The target is a DUF4265 domain-containing protein from Myroides, possibly just one domain of it.

Target sequence: MEDQYQQILVRYYSNVLEENTVETFWGKVVDEKEGLYQVDNIPFYGPDFSCDDVVFAEYDETEKTLTYRYVAKASGNSTVQVIVQNEKYNLEDLYNEILYAGTEIEVLSDQYFVINVPNKTDYKNVVAILAELEDETVITYAEPLLAPKHSADLRSK

Starting binder sequence: SPEERYRAIKRILRRQAAEFRERYPEYAAILESVDPDEAIEVYKEILRELNAAGDSEGILLLRAFVIERFPELAGVLAFRGLRLLR

The two are predicted to dock like this:
Amino acid sequence: MEDQYQQILVRYYSNVLEENTVETFWGKVVDEKEGLYQVDNIPFYGPDFSCDDVVFAEYDETEKTLTYRYVAKASGNSTVQVIVQNEKYNLEDLYNEILYAGTEIEVLSDQYFVINVPNKTDYKNVVAILAELEDETVITYAEPLLAPKHSADLRSK
Amino acid sequence: SPEERYRAIKRILRRQAAEFRERYPEYAAILESVDPDEAIEVYKEILRELNAAGDSEGILLLRAFVIERFPELAGVLAFRGLRLLR
């Protein structure tokens, strides 16, 4: 019942900043002795992992904190990043439409949010919403992590 | 709800931005003196200095400060290496 959480640092290269940088995320402790944590938030920036992945992390002497190394067990979820380009669009309606498709959202600002697409969710339904909004120049979106199942959703009839 | 999560994140960002200003008043002043077009280049320079100092916590605070000061950059920071509009 009582879950334990650790803040975990990830170091990654930012093409925009042309430098290595860091982000933190929350990991639910799966096996602290073995360094296994389940990702408990939707990544805004860092390397390719998604919510619910089990990751290996260990103390890093340089970072002086618990630091991500790799994905130990993929959840099968996908991550989508969204920039809102039309500030007059109703953001609550936008979020709700995407949530209704069977997703989860974390918002960083009025202009940027991320989507977690659970493995069981039909990604074709999510893309239909995103593509329509992109065609209307309401959003721009990217798929930093697209799970094999969700790629297959797009190829099916 | 997304609104509740956003309010929580916004509170954290404001706290981290204030901590950045307290700990790095000269960097904060520089960032406050530029517009968004210049902010990325200033960000790069400060980031190099913090990396050279091994100051990972400062790097986290820097991003929070920049996003609080220039909300329009939040998504721009993500989009390199991503599949953009087709």

All structures here are computer models, and every effect on binding is predicted from them, not measured.

Could you say whether the binder edits Lys44→Arg + Asn51→Asp + Leu82→Asp are predicted to favour binding? No, they are strongly unfavourable, and the starting design remains the baseline. Lys44 had a salt bridge to the target's Glu18, Asn51 hydrogen-bonded to the target's Arg11 and Asn20 backbone, and Leu82 made little contact. The new design cannot be placed reliably on the target, so the cause is unclear.

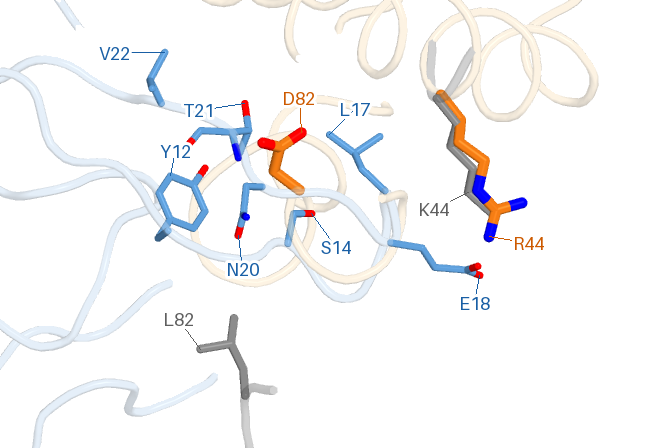
Lys44→Arg and Leu82→Asp laid onto the earlier pose near target Leu17 and Glu18, with old side chains gray, new ones orange and target residues blue. These views use one predicted model apiece and draw its polar contacts as dashes; the discussion ignores those that don't recur across predictions.

Does Ala8→Arg leave the target bound more firmly in the model? Yes, more firmly, and this design becomes the baseline. Neither side chain at this helix 1 position touches the target consistently, so contacts do not explain the gain.

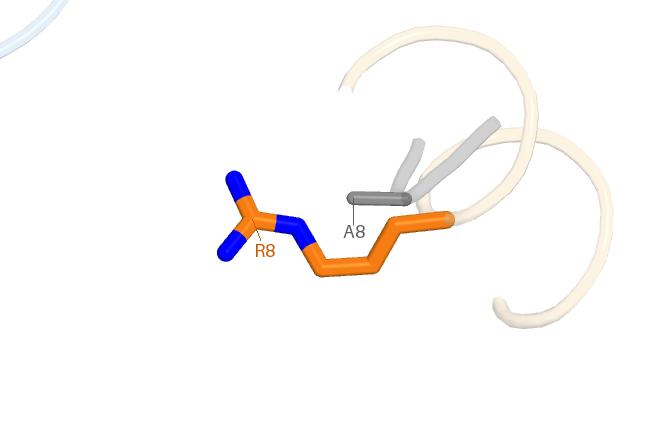
Ala8→Arg, with no target residue close enough to draw.

True or false: the Tyr6→Gln design is predicted to bind less tightly than the baseline? False; binding is roughly equal, and the edit is set aside. Tyr6, in helix 1, lay against target residues Val107 to Ser109 and hydrogen-bonded to Asp110. Glutamine keeps only the Val107 contact, though new hydrogen bonds from binder Ala78 and Arg83 may compensate.

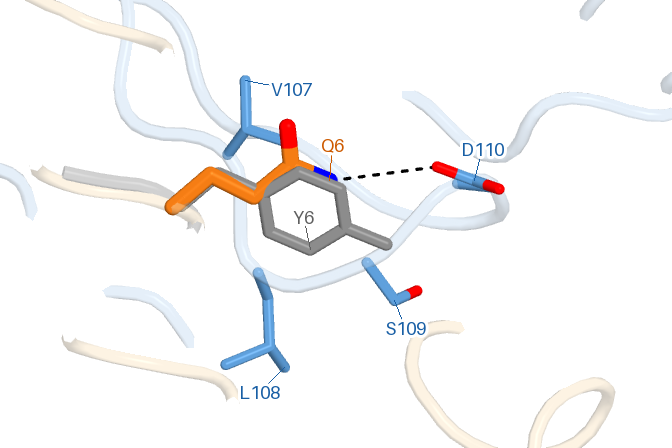
Tyr6→Gln beside target Val107, Leu108, Ser109 and Asp110.

Which way does predicted affinity move with Tyr6→Gln + Ile12→Glu + Arg80→Leu? Upward, and all three edits enter the baseline. Gln6 again touches only the target's Val107, and position 12 makes no lasting contact before or after. Leu80, in a loop, rests on the target's Val16, whereas Arg80 had no steady partner. That hydrophobic pairing may help, but its share cannot be isolated.

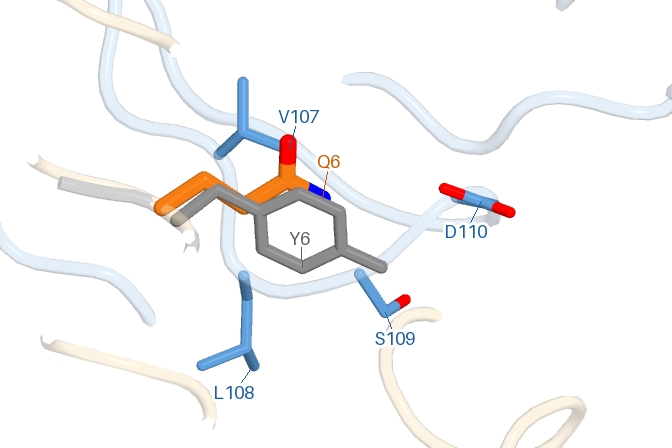
Tyr6→Gln near target residues Val107 to Asp110.

Is Ala74→Pro expected to be favourable for binding? It is neutral, and the baseline stands. Proline keeps this helix 5 position's backbone hydrogen bond to target Tyr45 and its contact with Tyr112, and also reaches Leu108 and Ser109. Binder Arg63 meanwhile loses two hydrogen bonds, so gains and losses may cancel.

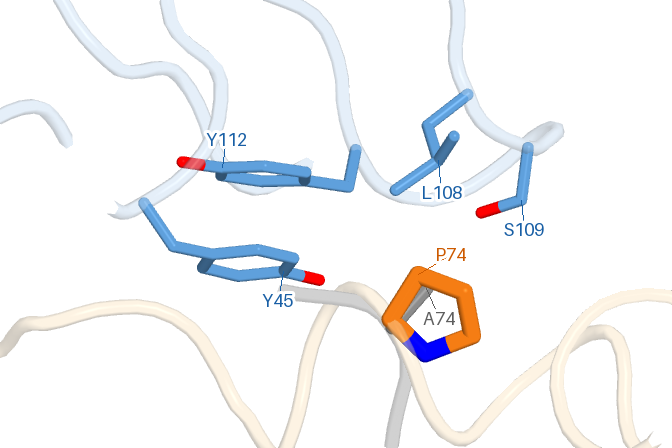
Ala74→Pro among target Tyr45, Leu108, Ser109 and Tyr112.

Does Gln6→Tyr + Arg63→Phe + Leu77→Phe give a firmer predicted hold on the target? No, a far weaker one, and the edits are dropped. Positions 6 and 77 keep their partners. In helix 4, Phe63 still meets the target's Tyr45 but cannot make arginine's hydrogen bonds to Tyr12 and the Val22 backbone. The binder also shifts. Those lost bonds are a plausible cause, though three edits changed together.

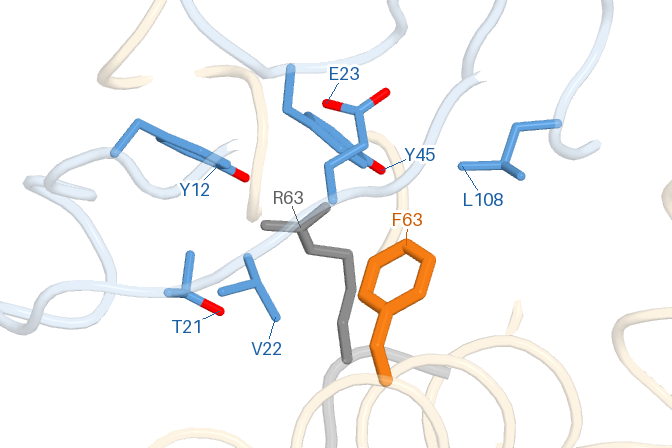
Arg63→Phe near target Tyr12, Val22 and Tyr45.

True or false: Arg48→Tyr loosens binding in the model? True, so arginine stays. From helix 3 it lies along the target's Glu19 and forms a salt bridge with it. Uncharged tyrosine only grazes that residue, suggesting that this site wants a long, positive side chain.

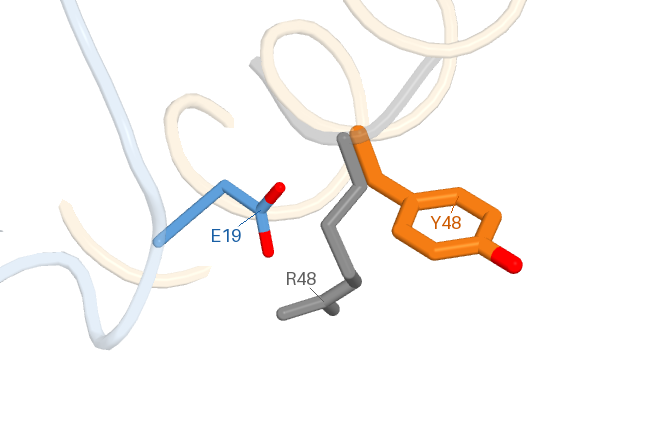
Arg48→Tyr beside target Glu19.

Where does computed affinity go with Leu47→Ala + Leu60→Ala + Leu84→Pro? Sharply downward, leaving the baseline unchanged. Leu47 covered the target's Leu17, Glu19 and Thr21, while alanine reaches only Leu17. Ala60 scarcely meets the target's Val22 to Thr24 stretch where leucine sat, and Pro84 loses the target's Gln85. Binder Lys44's salt bridge goes too. Thinner packing probably accounts for much of the drop, but no single edit can be blamed.

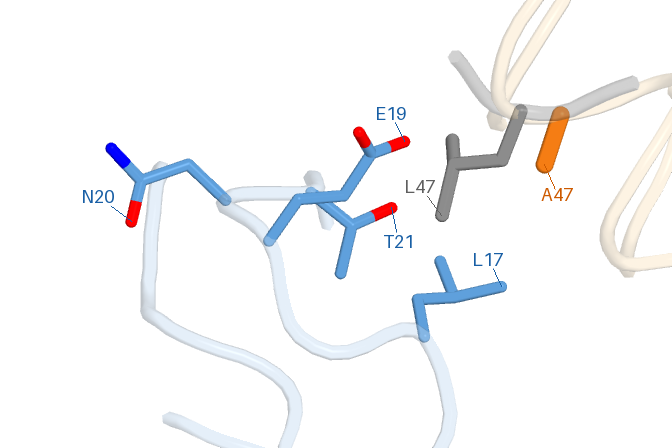
Leu47→Ala facing target Leu17, Glu19 and Thr21.

Would Asn51→Gln + Leu77→Phe + Phe79→Asp be favourable in the prediction? The set is neither favourable nor harmful, and is not kept. Gln51 preserves asparagine's hydrogen bonds and adds one to the target's Glu19. Phe77 keeps leucine's partners, target Leu17 and Tyr45. Phe79 lay on a target patch including Ile83 and Tyr141, whereas aspartate hydrogen-bonds to the target's Asn15. New polar contacts may offset the lost packing.

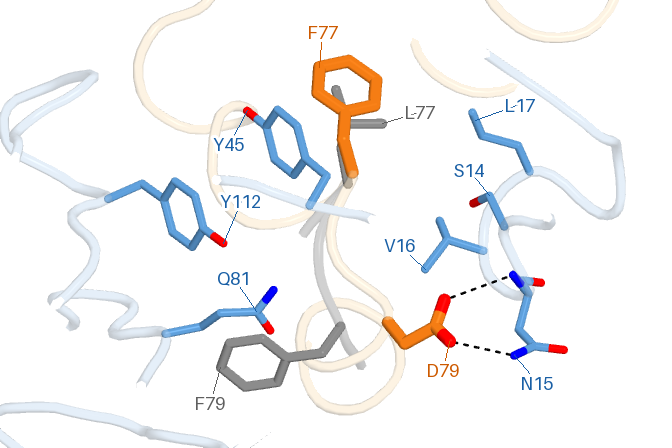
Phe79→Asp and Leu77→Phe near target Asn15, Leu17, Tyr45 and Gln81.

Is the target expected to be held more firmly after Lys44→Gly? No, less firmly, so lysine remains. Its long side chain reaches from helix 3 across the target's Leu17 and Glu18 and pairs with the latter's charge. Glycine only brushes Leu17, and its flexibility may also weaken the helix.

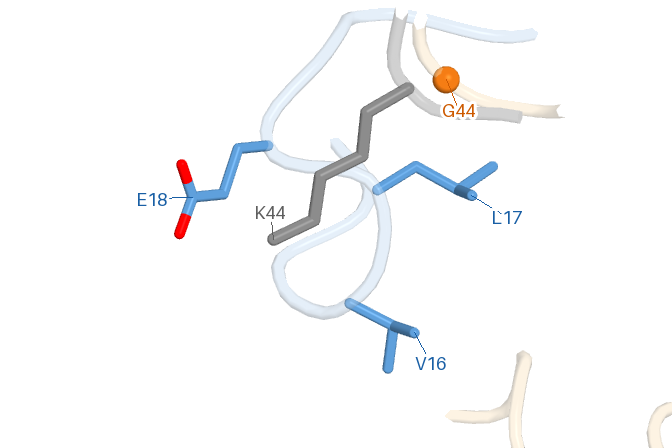
Lys44→Gly beside target Val16, Leu17 and Glu18.

True or false: Gln6→Tyr + Leu77→Phe + Ala78→Glu is predicted to bind less tightly? True, by a wide margin, and the baseline holds. Tyr6 adds a contact with target Ser109, but in helix 5 Phe77 slips off target Tyr45 and Glu78 loses target Tyr112. Tyr6 and Phe77 have each been tolerated in other designs, so a larger, charged residue against the two target tyrosines is the likeliest, though unproven, cause.

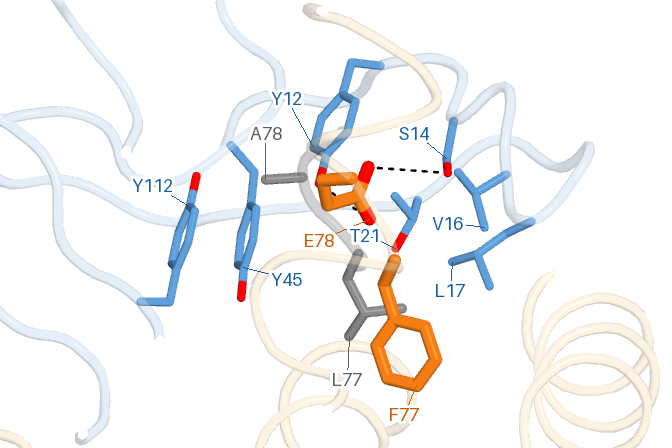
Ala78→Glu and Leu77→Phe near target Leu17, Tyr45 and Tyr112.

In which direction does modelled affinity move with Arg63→Gln + Gly75→Pro + Phe79→Gly? Downward, and none is carried forward. Gln63 keeps the bond to the target's Val22 backbone and adds one to Thr21, but loses Tyr12 and Tyr45. Pro75 settles against target Ile83 and Tyr112, which glycine hardly reached, while Gly79 abandons phenylalanine's patch. The binder shifts and Lys44's salt bridge breaks, so several losses may contribute.

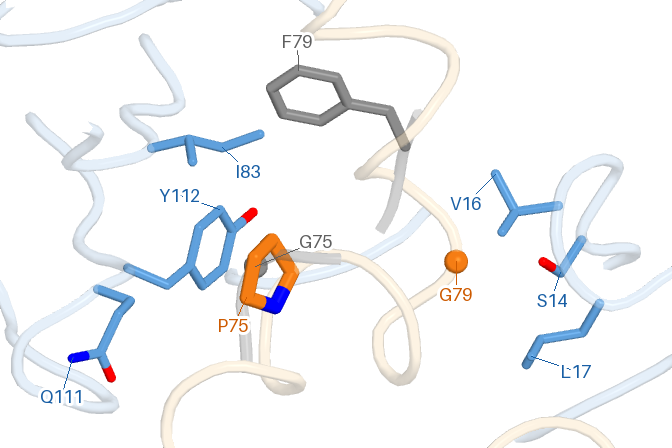
Phe79→Gly and Gly75→Pro near target Val16, Ile83 and Tyr112, with the old binder laid onto the new pose.

Could you say whether Ile9→Val helps predicted binding? It is neutral, and isoleucine stays. The shorter valine in helix 1 keeps the target's Leu108 but no longer reaches Phe44, a contact that appears dispensable.

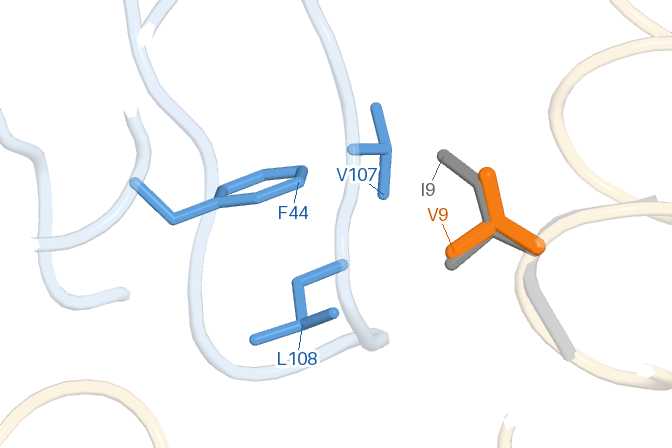
Ile9→Val near target Phe44, Val107 and Leu108.

Does Lys44→Gln make for firmer computed binding than the baseline? No, weaker, and it is discarded. Glutamine still touches the target's Leu17 and even hydrogen-bonds to its backbone, but loses Glu18. Together with the glycine result, this suggests that the salt bridge matters and that touching Leu17 is not enough.

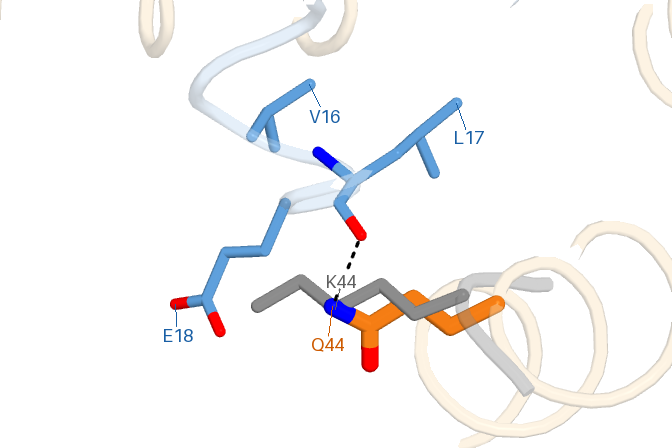
Lys44→Gln next to target Leu17 and Glu18.

True or false: the model has Arg63→Glu binding less tightly? True, so arginine is retained. Glutamate still touches the target's Tyr45 but loses the hydrogen bonds to Tyr12 and the Val22 backbone. It cannot donate to a backbone carbonyl, and the target's nearby Glu23 may repel it. All three replacements here lost the Tyr12 bond, and all three designs fared worse.

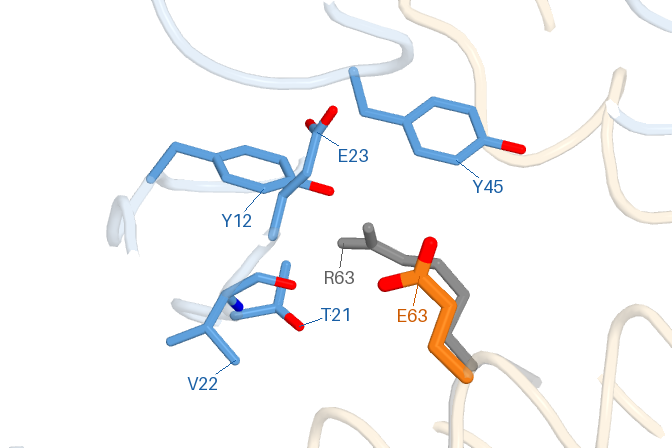
Arg63→Glu near target Tyr12, Val22, Glu23 and Tyr45.

The best design overall carries Tyr6→Gln + Ala8→Arg + Ile12→Glu + Arg80→Leu. It is predicted to bind better than the start, and its interface is modelled with confidence.

Final binder sequence: SPEERQRRIKRELRRQAAEFRERYPEYAAILESVDPDEAIEVYKEILRELNAAGDSEGILLLRAFVIERFPELAGVLAFLGLRLLR

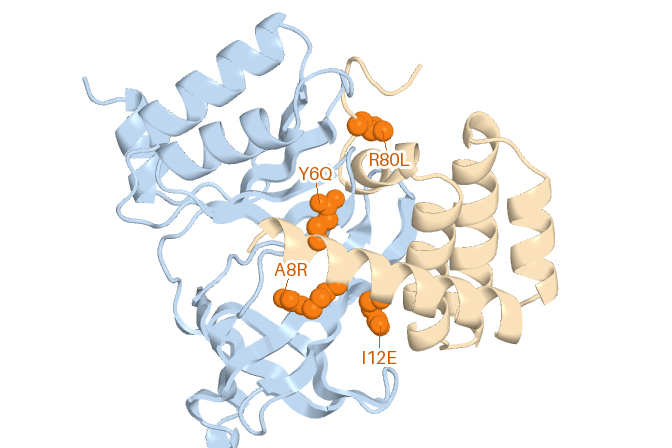
The final complex, with the target pale blue, the binder pale orange and the side chains that differ from the start as orange spheres.

For this target, the predictions favour three long, positive binder side chains: Lys44 and Arg48 pairing with the target's Glu18 and Glu19, and Arg63 hydrogen-bonding to its Tyr12 and Val22 backbone. Each lost ground when replaced alone, so avoid neutral or acidic substitutes there.

Evidence from combined edits is less certain. It favours bulky hydrophobic residues at binder positions 47 and 60 against the target's Leu17 to Thr24 stretch, an amide at 51 near target Arg11, and a small, uncharged residue at 78 against target Tyr45 and Tyr112. Arg8 is favoured for reasons the contacts do not reveal, and Leu80 against target Val16 may help. Positions 6, 9 and 74 tolerated the single edits tried, and new contacts did not by themselves improve predicted binding.